Scientist: The target is an ASCH domain-containing protein from Corynebacterium.

Target sequence: MPNLSIGEYAFPGPLRDQLVAAIVAGEKTSTSSLVAEYVDSPLPKIGDREIVVDSNNQHVCITCVTNVSVVQFANVPLSHALAEGEGFRTVADWAAEHRDFWQSREFQESLPQPISITDHTEVVCVSFVVSHIF

Starting binder: EEEKANLRRLLRMLAKQRRDFRRWVKREMNKSGNEEEREKWERMYEAIEAVFQRAKSRYLEAIRQ

Here is the predicted structure of the unmutated complex.
């Protein structure tokens, strides 16, 4: 599959190894982004695949998108927050972390236009499965 | 325009990696029971932060072209 995107989680090291293990184990099956990030590109779609690499850049698995939902920030479901595999136990914890990140200078500077993070901000909730293990 | 879109995507990926690293370090520091170990984590955090800021500056400069 020479043309699949490469999925790099975190920098190489213990955190990448932890996240990749969670993906392989089926503990991490979702990720979040903002609609505002897709000004110049299409949203993720069902069937999108990527190759997940470990800290030695070895191919570990292929993920395949199984669901894409756009919901308002205030309406992100608990199931999505839990599926992030990052230890969120409540939507409130998920929301606090993501509001802090999305309001950060670093994230805002990556957008063509600055945005406000409000209850109505549109969140892209992506679900995926492991479709292949190398 | 496709180049700028790619650069913005890389910048967002860098921002997410920075956030994930900061959260991980904070969790590891909360597990630490002594000052020497906490100081080790703080030094590592500062070093990685400098790398993130340098990479961010390079991507932002390229986007402004």
């Amino acid at each position: 599959m020479p043309n699949l995107s490469i999925g790099e989680y975190a920098f190489p090291g213990p955190l990448r190894d932890q996240l990749v293990a969670a993906i392989v184990a089926g503990e991490k099956t979702s990720t979040s982004s903002l609609v505002a990030e897709y000004v110049d590109s299409p949203l993720p779609k069902i069937g999108d695949r990527e190759i997940v690499v470990d800290s030695n850049n070895q191919h570990v698995c292929i993920t395949c998108v199984t669901n894409v939902s756009v919901v308002q920030f205030a309406n992100v479901p608990l199931s999505h927050a839990l599926a992030e595999g990052e230890g969120f136990r409540t939507v409130a914890d998920w929301a606090a972390e993501h509001r802090d990140f999305w309001q950060s200078r670093e994230f805002q500077e990556s957008l063509p236009q600055p945005i406000s993070i409000t209850d109505h901000t549109e969140v892209v909730c992506v679900s995926f499965v492991v479709s292949h293990i190398f | 325009e496709e180049e700028k879109a790619n650069l913005r995507r890389l910048l967002r990926m860098l921002a997410k990696q920075r956030r994930d690293f900061r959260r991980w370090v904070k969790r590891e520091m909360n597990k630490s029971g002594n000052e020497e170990e906490r100081e080790k984590w703080e030094r590592m955090y500062e070093a990685i932060e400098a790398v993130f800021q340098r990479a961010k500056s390079r991507y932002l400069e390229a986007i402004r072209q």

All structures and changes in binding here are predictions, not measurements.

The binder's R19 forms a salt bridge with target E86 and rests against F101. In which direction does R19E push binding?

Colleague: Downward, by prediction, and no reliable placement emerges for the binder. The swap probably turns attraction to E86 into repulsion.

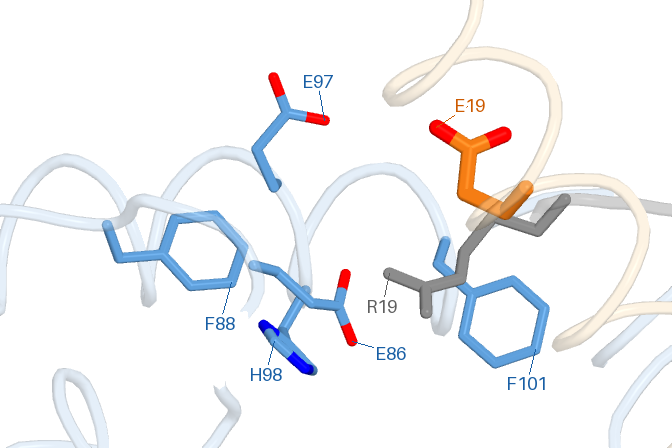
R19E near target E86, E97 and F101, with the old side chain gray, the new one orange and target residues blue. Only one of the repeated predictions is pictured each time, with dashes for its possible hydrogen bonds; some don't hold up in repeat predictions, and the text doesn't count them.

Scientist: Binder R18 pairs with target E106, while R23 contacts E86, F88 and E97. Is R18A/R23K likely to gain or lose affinity?

Colleague: Likely to lose it, with the predicted pose uncertain. Both swaps alter contacts with acidic residues, so neither can be blamed alone.

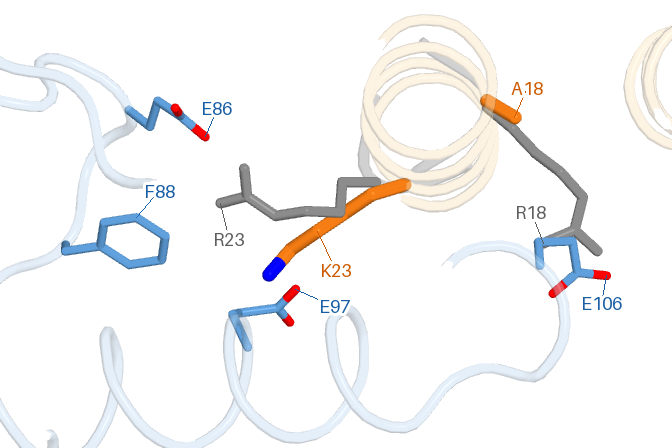
R18A/R23K laid onto the earlier pose, near target E86, E97 and E106.

Scientist: Binder A15 sits against target F101 and E106. Does A15L do anything to binding?

Colleague: Yes, it greatly strengthens predicted binding. Leucine keeps both neighbors and reaches target F107, probably filling hydrophobic space that alanine leaves empty. The pose shifts, and binder K16 gains a salt bridge to target E37. This becomes the parent sequence.

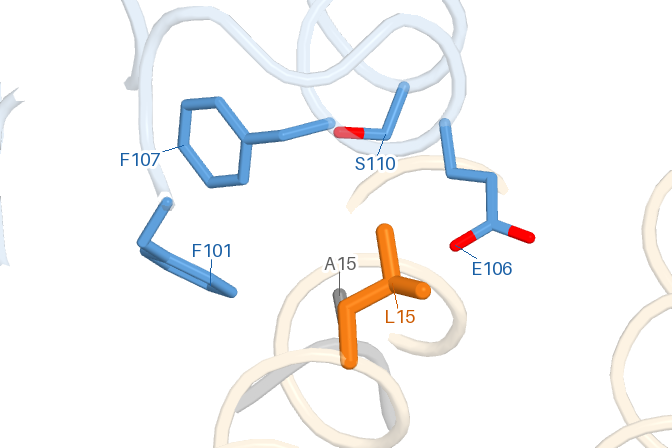
A15L beside target F101, E106 and F107.

Scientist: Binder E28 has no lasting target contact, and F52 lies against target F11. How would you rate E28D/F52W for affinity?

Colleague: Negative, most likely. D28 stays out of contact, while W52 meets target E106 instead of F11, and binder K56 loses its salt bridge to E106. The larger ring may fit poorly, though the swaps aren't separated.

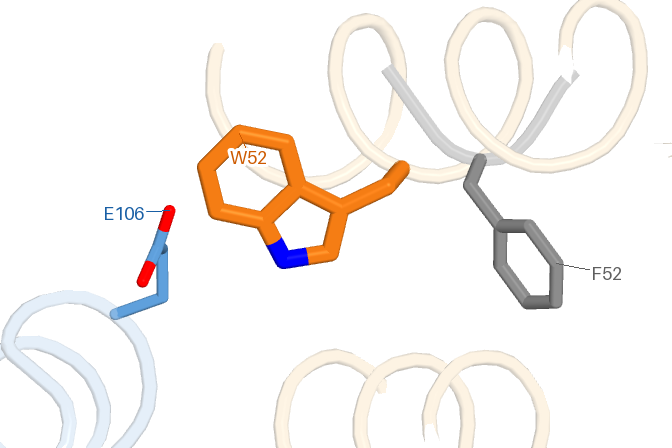
F52W near target E106, with the old binder laid onto the new pose.

Scientist: Binder F21 only grazes target L15. Which way does F21Y push binding?

Colleague: Nowhere; predicted binding stays put. Tyrosine makes fuller contact with that leucine, apparently without benefit, so the parent sequence stands.

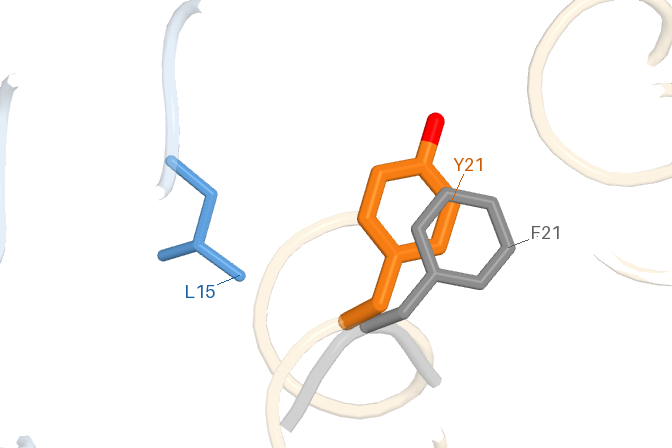
F21Y beside target L15.

Scientist: Binder R12 forms a salt bridge with target E37, lies along F107 and hydrogen-bonds to the S110 backbone. Binder Q17 touches target A10. What do you expect from R12N/Q17A?

Colleague: A large predicted loss of affinity, with no dependable pose. Asparagine lacks arginine's reach and charge, a plausible cause, but Q17A may contribute.

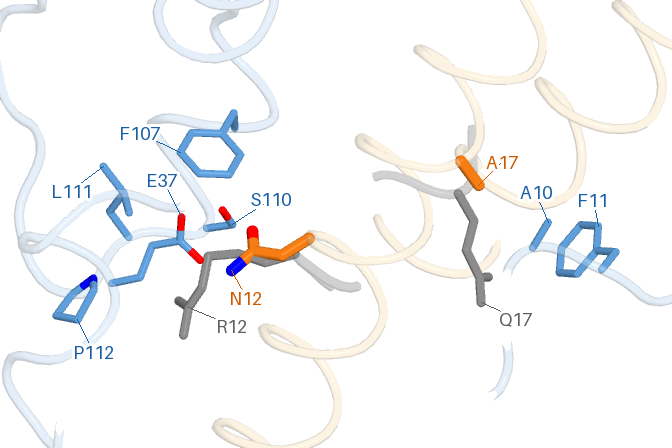
R12N/Q17A laid onto the earlier pose, near target A10, E37, F107 and S110.

Scientist: Does R12T alone, replacing that same arginine, affect binding?

Colleague: Yes, it weakens it in the prediction. Threonine only brushes target E37, F107 and S110, and the salt bridge and hydrogen bond disappear. This position seems to need a long, positive side chain.

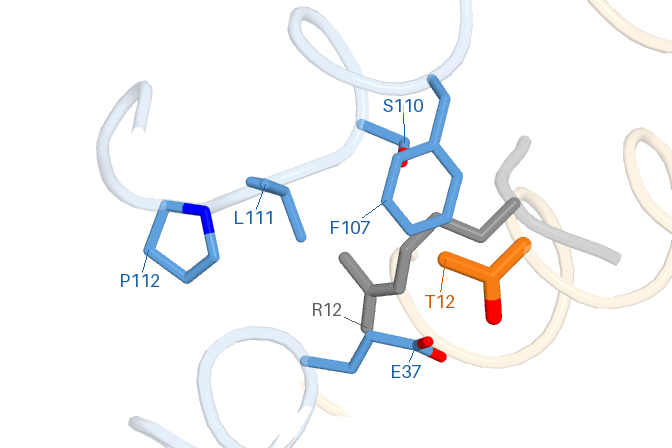
R12T near target E37, F107 and S110.

Scientist: Binder R8 leans on target S110. Is R8W positive, negative or null for affinity?

Colleague: Strongly negative, most likely, and the binder has no convincing placement. One modest contact doesn't explain so large a drop, though a rigid indole may be hard to accommodate beside this target segment.

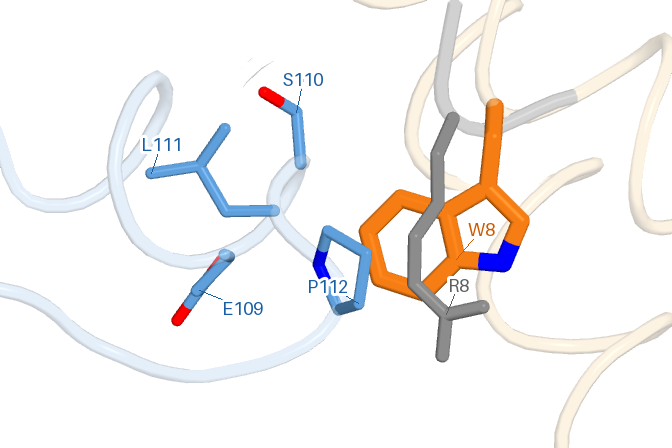
R8W near target E109, S110, L111 and P112.

Scientist: Binder R12 holds target E37, F107 and S110, and binder L15 nestles against F101, E106 and F107. Where does R12Q/L15E send binding?

Colleague: Sharply downward in the prediction, leaving the pose unresolved. Glutamine cannot form the salt bridge, and glutamate would bring negative charge against two aromatic rings and E106. Either could be costly.

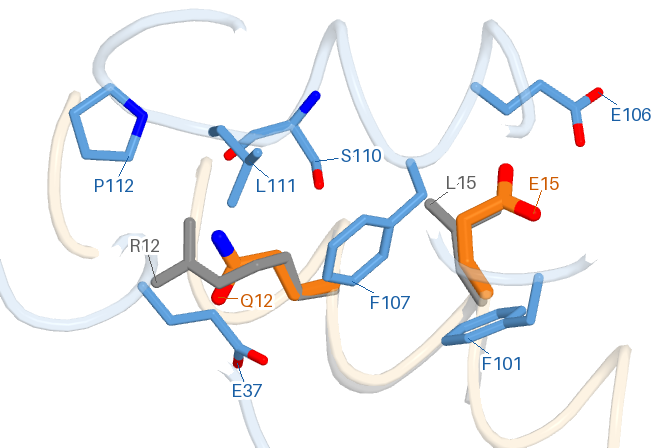
R12Q/L15E laid onto the earlier pose, near target E37, F101, E106 and F107.

Scientist: Binder W24 covers target P14 and L15 and hydrogen-bonds to Q18, while binder M44 makes no consistent contact. Would W24F/M44Y gain or lose affinity?

Colleague: It's predicted to gain. F24 gives up the hydrogen bond but fits against all three residues. Y44 skims target P12 and P14, and binder V51 now meets target F11. The pair may suit this largely nonpolar patch better, and both swaps enter the parent sequence.

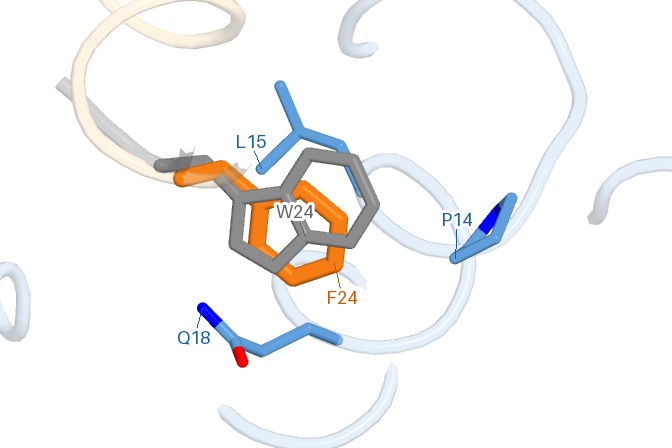
W24F beside target P14, L15 and Q18.

Scientist: Binder R64 forms a salt bridge with target E109. Does R64E change binding at all?

Colleague: Not really; it's predicted to be neutral. The bridge goes, as does binder L60's contact with E109. An ion pair at the helix end is probably too exposed to matter much. The parent sequence keeps R64.

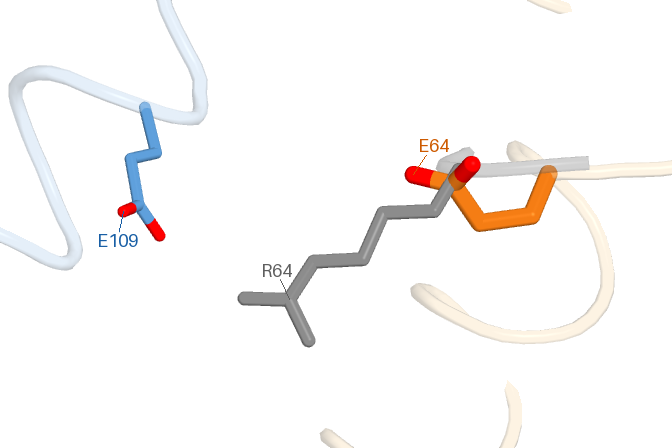
R64E near target E109.

Scientist: Binder D20 sits near the similarly charged target E86, and binder E28 just brushes Q18. What's your rating for D20E/E28P?

Colleague: Negative for affinity, most likely. E20 retains the like-charge pairing, P28 makes no regular contact, and binder F24 loses target P14. Proline may disrupt the first helix, though its effect isn't isolated.

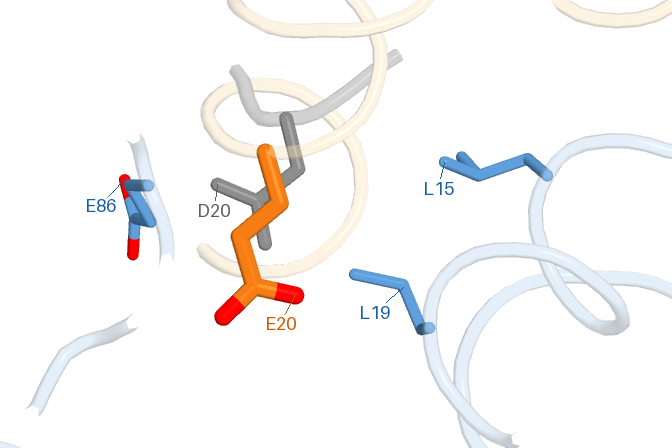
D20E near target L15, L19 and E86.

Scientist: And in which direction does D20M push binding, replacing that same aspartate beside target E86?

Colleague: Upward, by prediction. Methionine settles against target L19 and E86, probably relieving repulsion while adding hydrophobic contact. Binder R19 also gains a salt bridge to E86, while R23 loses one. M20 joins the parent sequence.

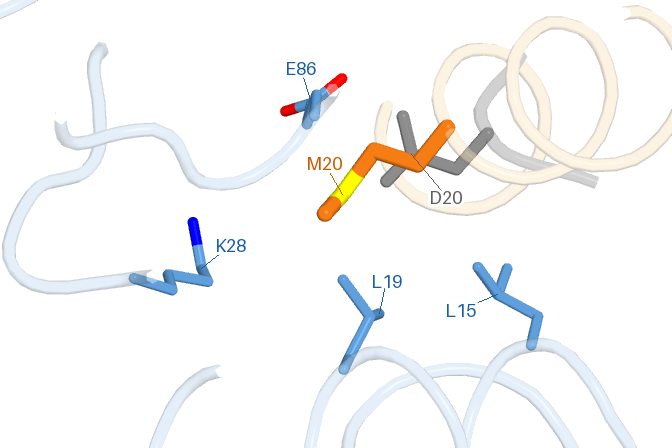
D20M among target L15, L19, K28 and E86.

Scientist: Binder R12 still engages target E37, F107 and S110, and F52 rests on target F11. How do you assess R12L/F52E?

Colleague: Likely to lose a great deal of affinity. L12 touches the same three residues, but without the salt bridge or hydrogen bonds. E52 leaves F11 and edges toward acidic target E106. Both lost polar bonds and lost aromatic contact could contribute.

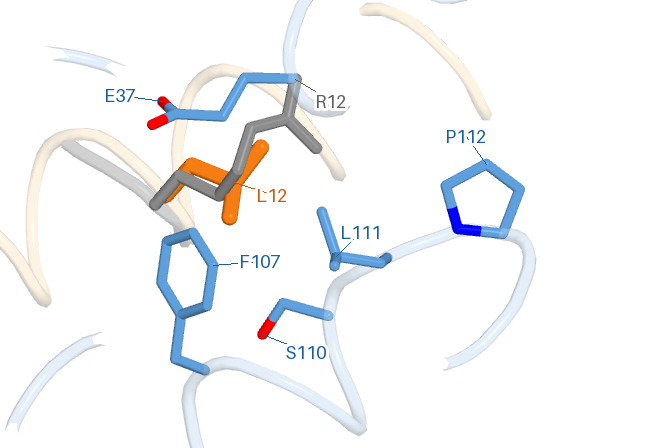
R12L beside target E37, F107 and S110.

Scientist: Binder R23 hydrogen-bonds to the backbone of target E86 and G87, lies against F88 and pairs with D93 and E97. Binder F52 contacts target F11. Does R23K/F52Y do anything?

Colleague: Not really; predicted binding holds. K23 loses D93, G87 and F88, but keeps the E86 backbone bond and forms salt bridges with E86 and E97. Y52 stays on F11. Those contacts may suffice, and the parent sequence is unchanged.

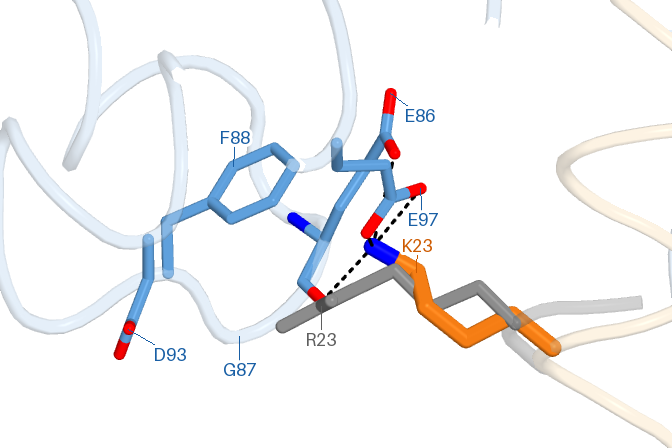
R23K near target E86, G87, F88, D93 and E97.

Scientist: Binder R18 has a salt bridge to target E106, and V51 touches target F11. How does R18E/V51R rate for affinity?

Colleague: Positive, most likely. R51 still lies against F11, and binder L60 picks up target E109. Yet E18 puts a like charge beside E106, so the contacts don't readily explain the gain. Both swaps go into the parent sequence.

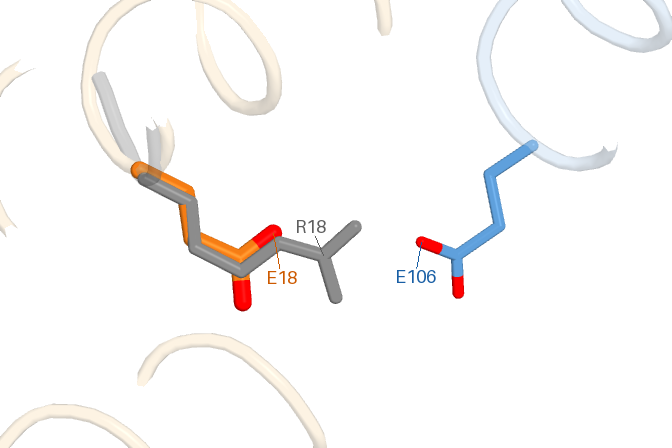
R18E near target E106.

Scientist: Binder K16 hydrogen-bonds to target T31 and the S32 backbone. Which way does K16Y move binding?

Colleague: Neither way, in the prediction. Tyrosine contacts target S33, E37, F101 and F107 and hydrogen-bonds to E37 and W102. The new interactions may simply offset the old ones, so K16 stays.

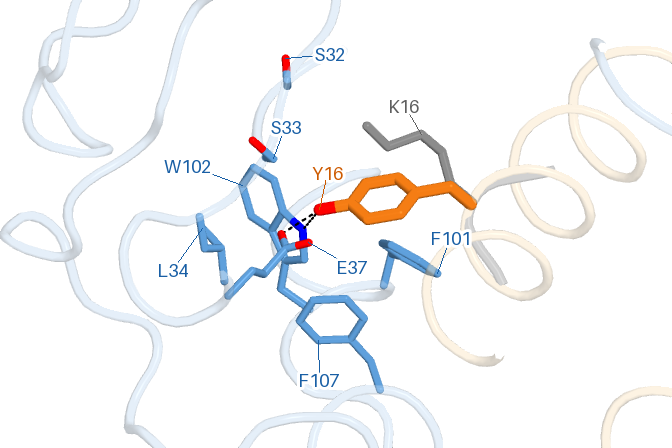
K16Y among target S33, E37, F101, W102 and F107.

Scientist: Binder R23 now bonds to the target's E86 backbone, lies against E86 and F88, and pairs with E97. Is R23K alone likely to gain or lose affinity?

Colleague: Likely to lose a lot. Lysine retains only E97. Binder R19 also loses its bridge to E86, and binder L15 loses F107. In the neutral R23K/F52Y design, lysine still held E86, so its effect may depend on whether the surrounding sequence preserves that grip.

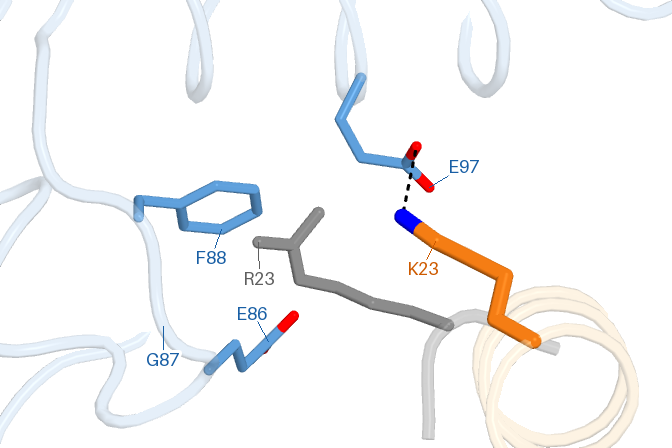
R23K near target E86, G87, F88 and E97.

Scientist: Which design comes out best overall?

Colleague: The one carrying A15L/R18E/D20M/W24F/M44Y/V51R. It is predicted to bind far better than the starting design, with a confidently modelled interface.

Final binder: EEEKANLRRLLRMLLKQERMFRRFVKREMNKSGNEEEREKWERYYEAIEARFQRAKSRYLEAIRQ

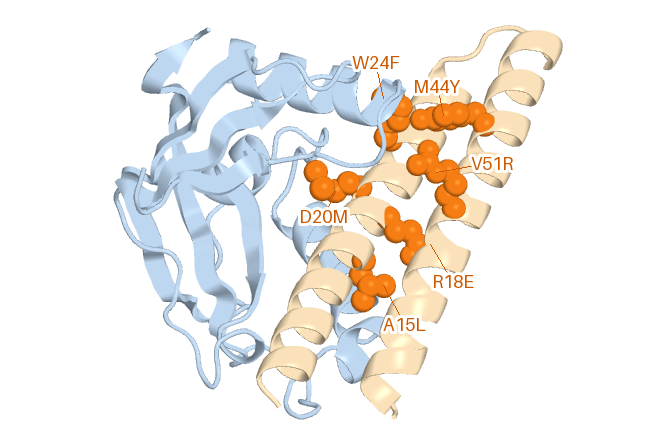
The final complex, with the target pale blue, the binder pale orange and side chains that differ from the start as orange spheres.

Scientist: So what does this target want from a binder?

Colleague: The predictions favor arginines facing its acidic residues: binder R12 at target E37, and R19 and R23 at E86 and E97. They also favor hydrophobic side chains, with leucine at binder position 15 against target F101 and F107, and methionine at 20 against target L19. Binder F24 and Y44, favored as a pair, cover target P14, while an aromatic ring at 52, phenylalanine or possibly tyrosine, rests on target F11.

They argue against short or uncharged replacements at binder position 12, glutamate at 19, an acid at 20 and tryptophan at 8, and lysine at 23 is risky. Positions 16, 21 and 64 look more tolerant. Not every salt bridge needs keeping: R64's appears dispensable, and R18's is absent from the best design.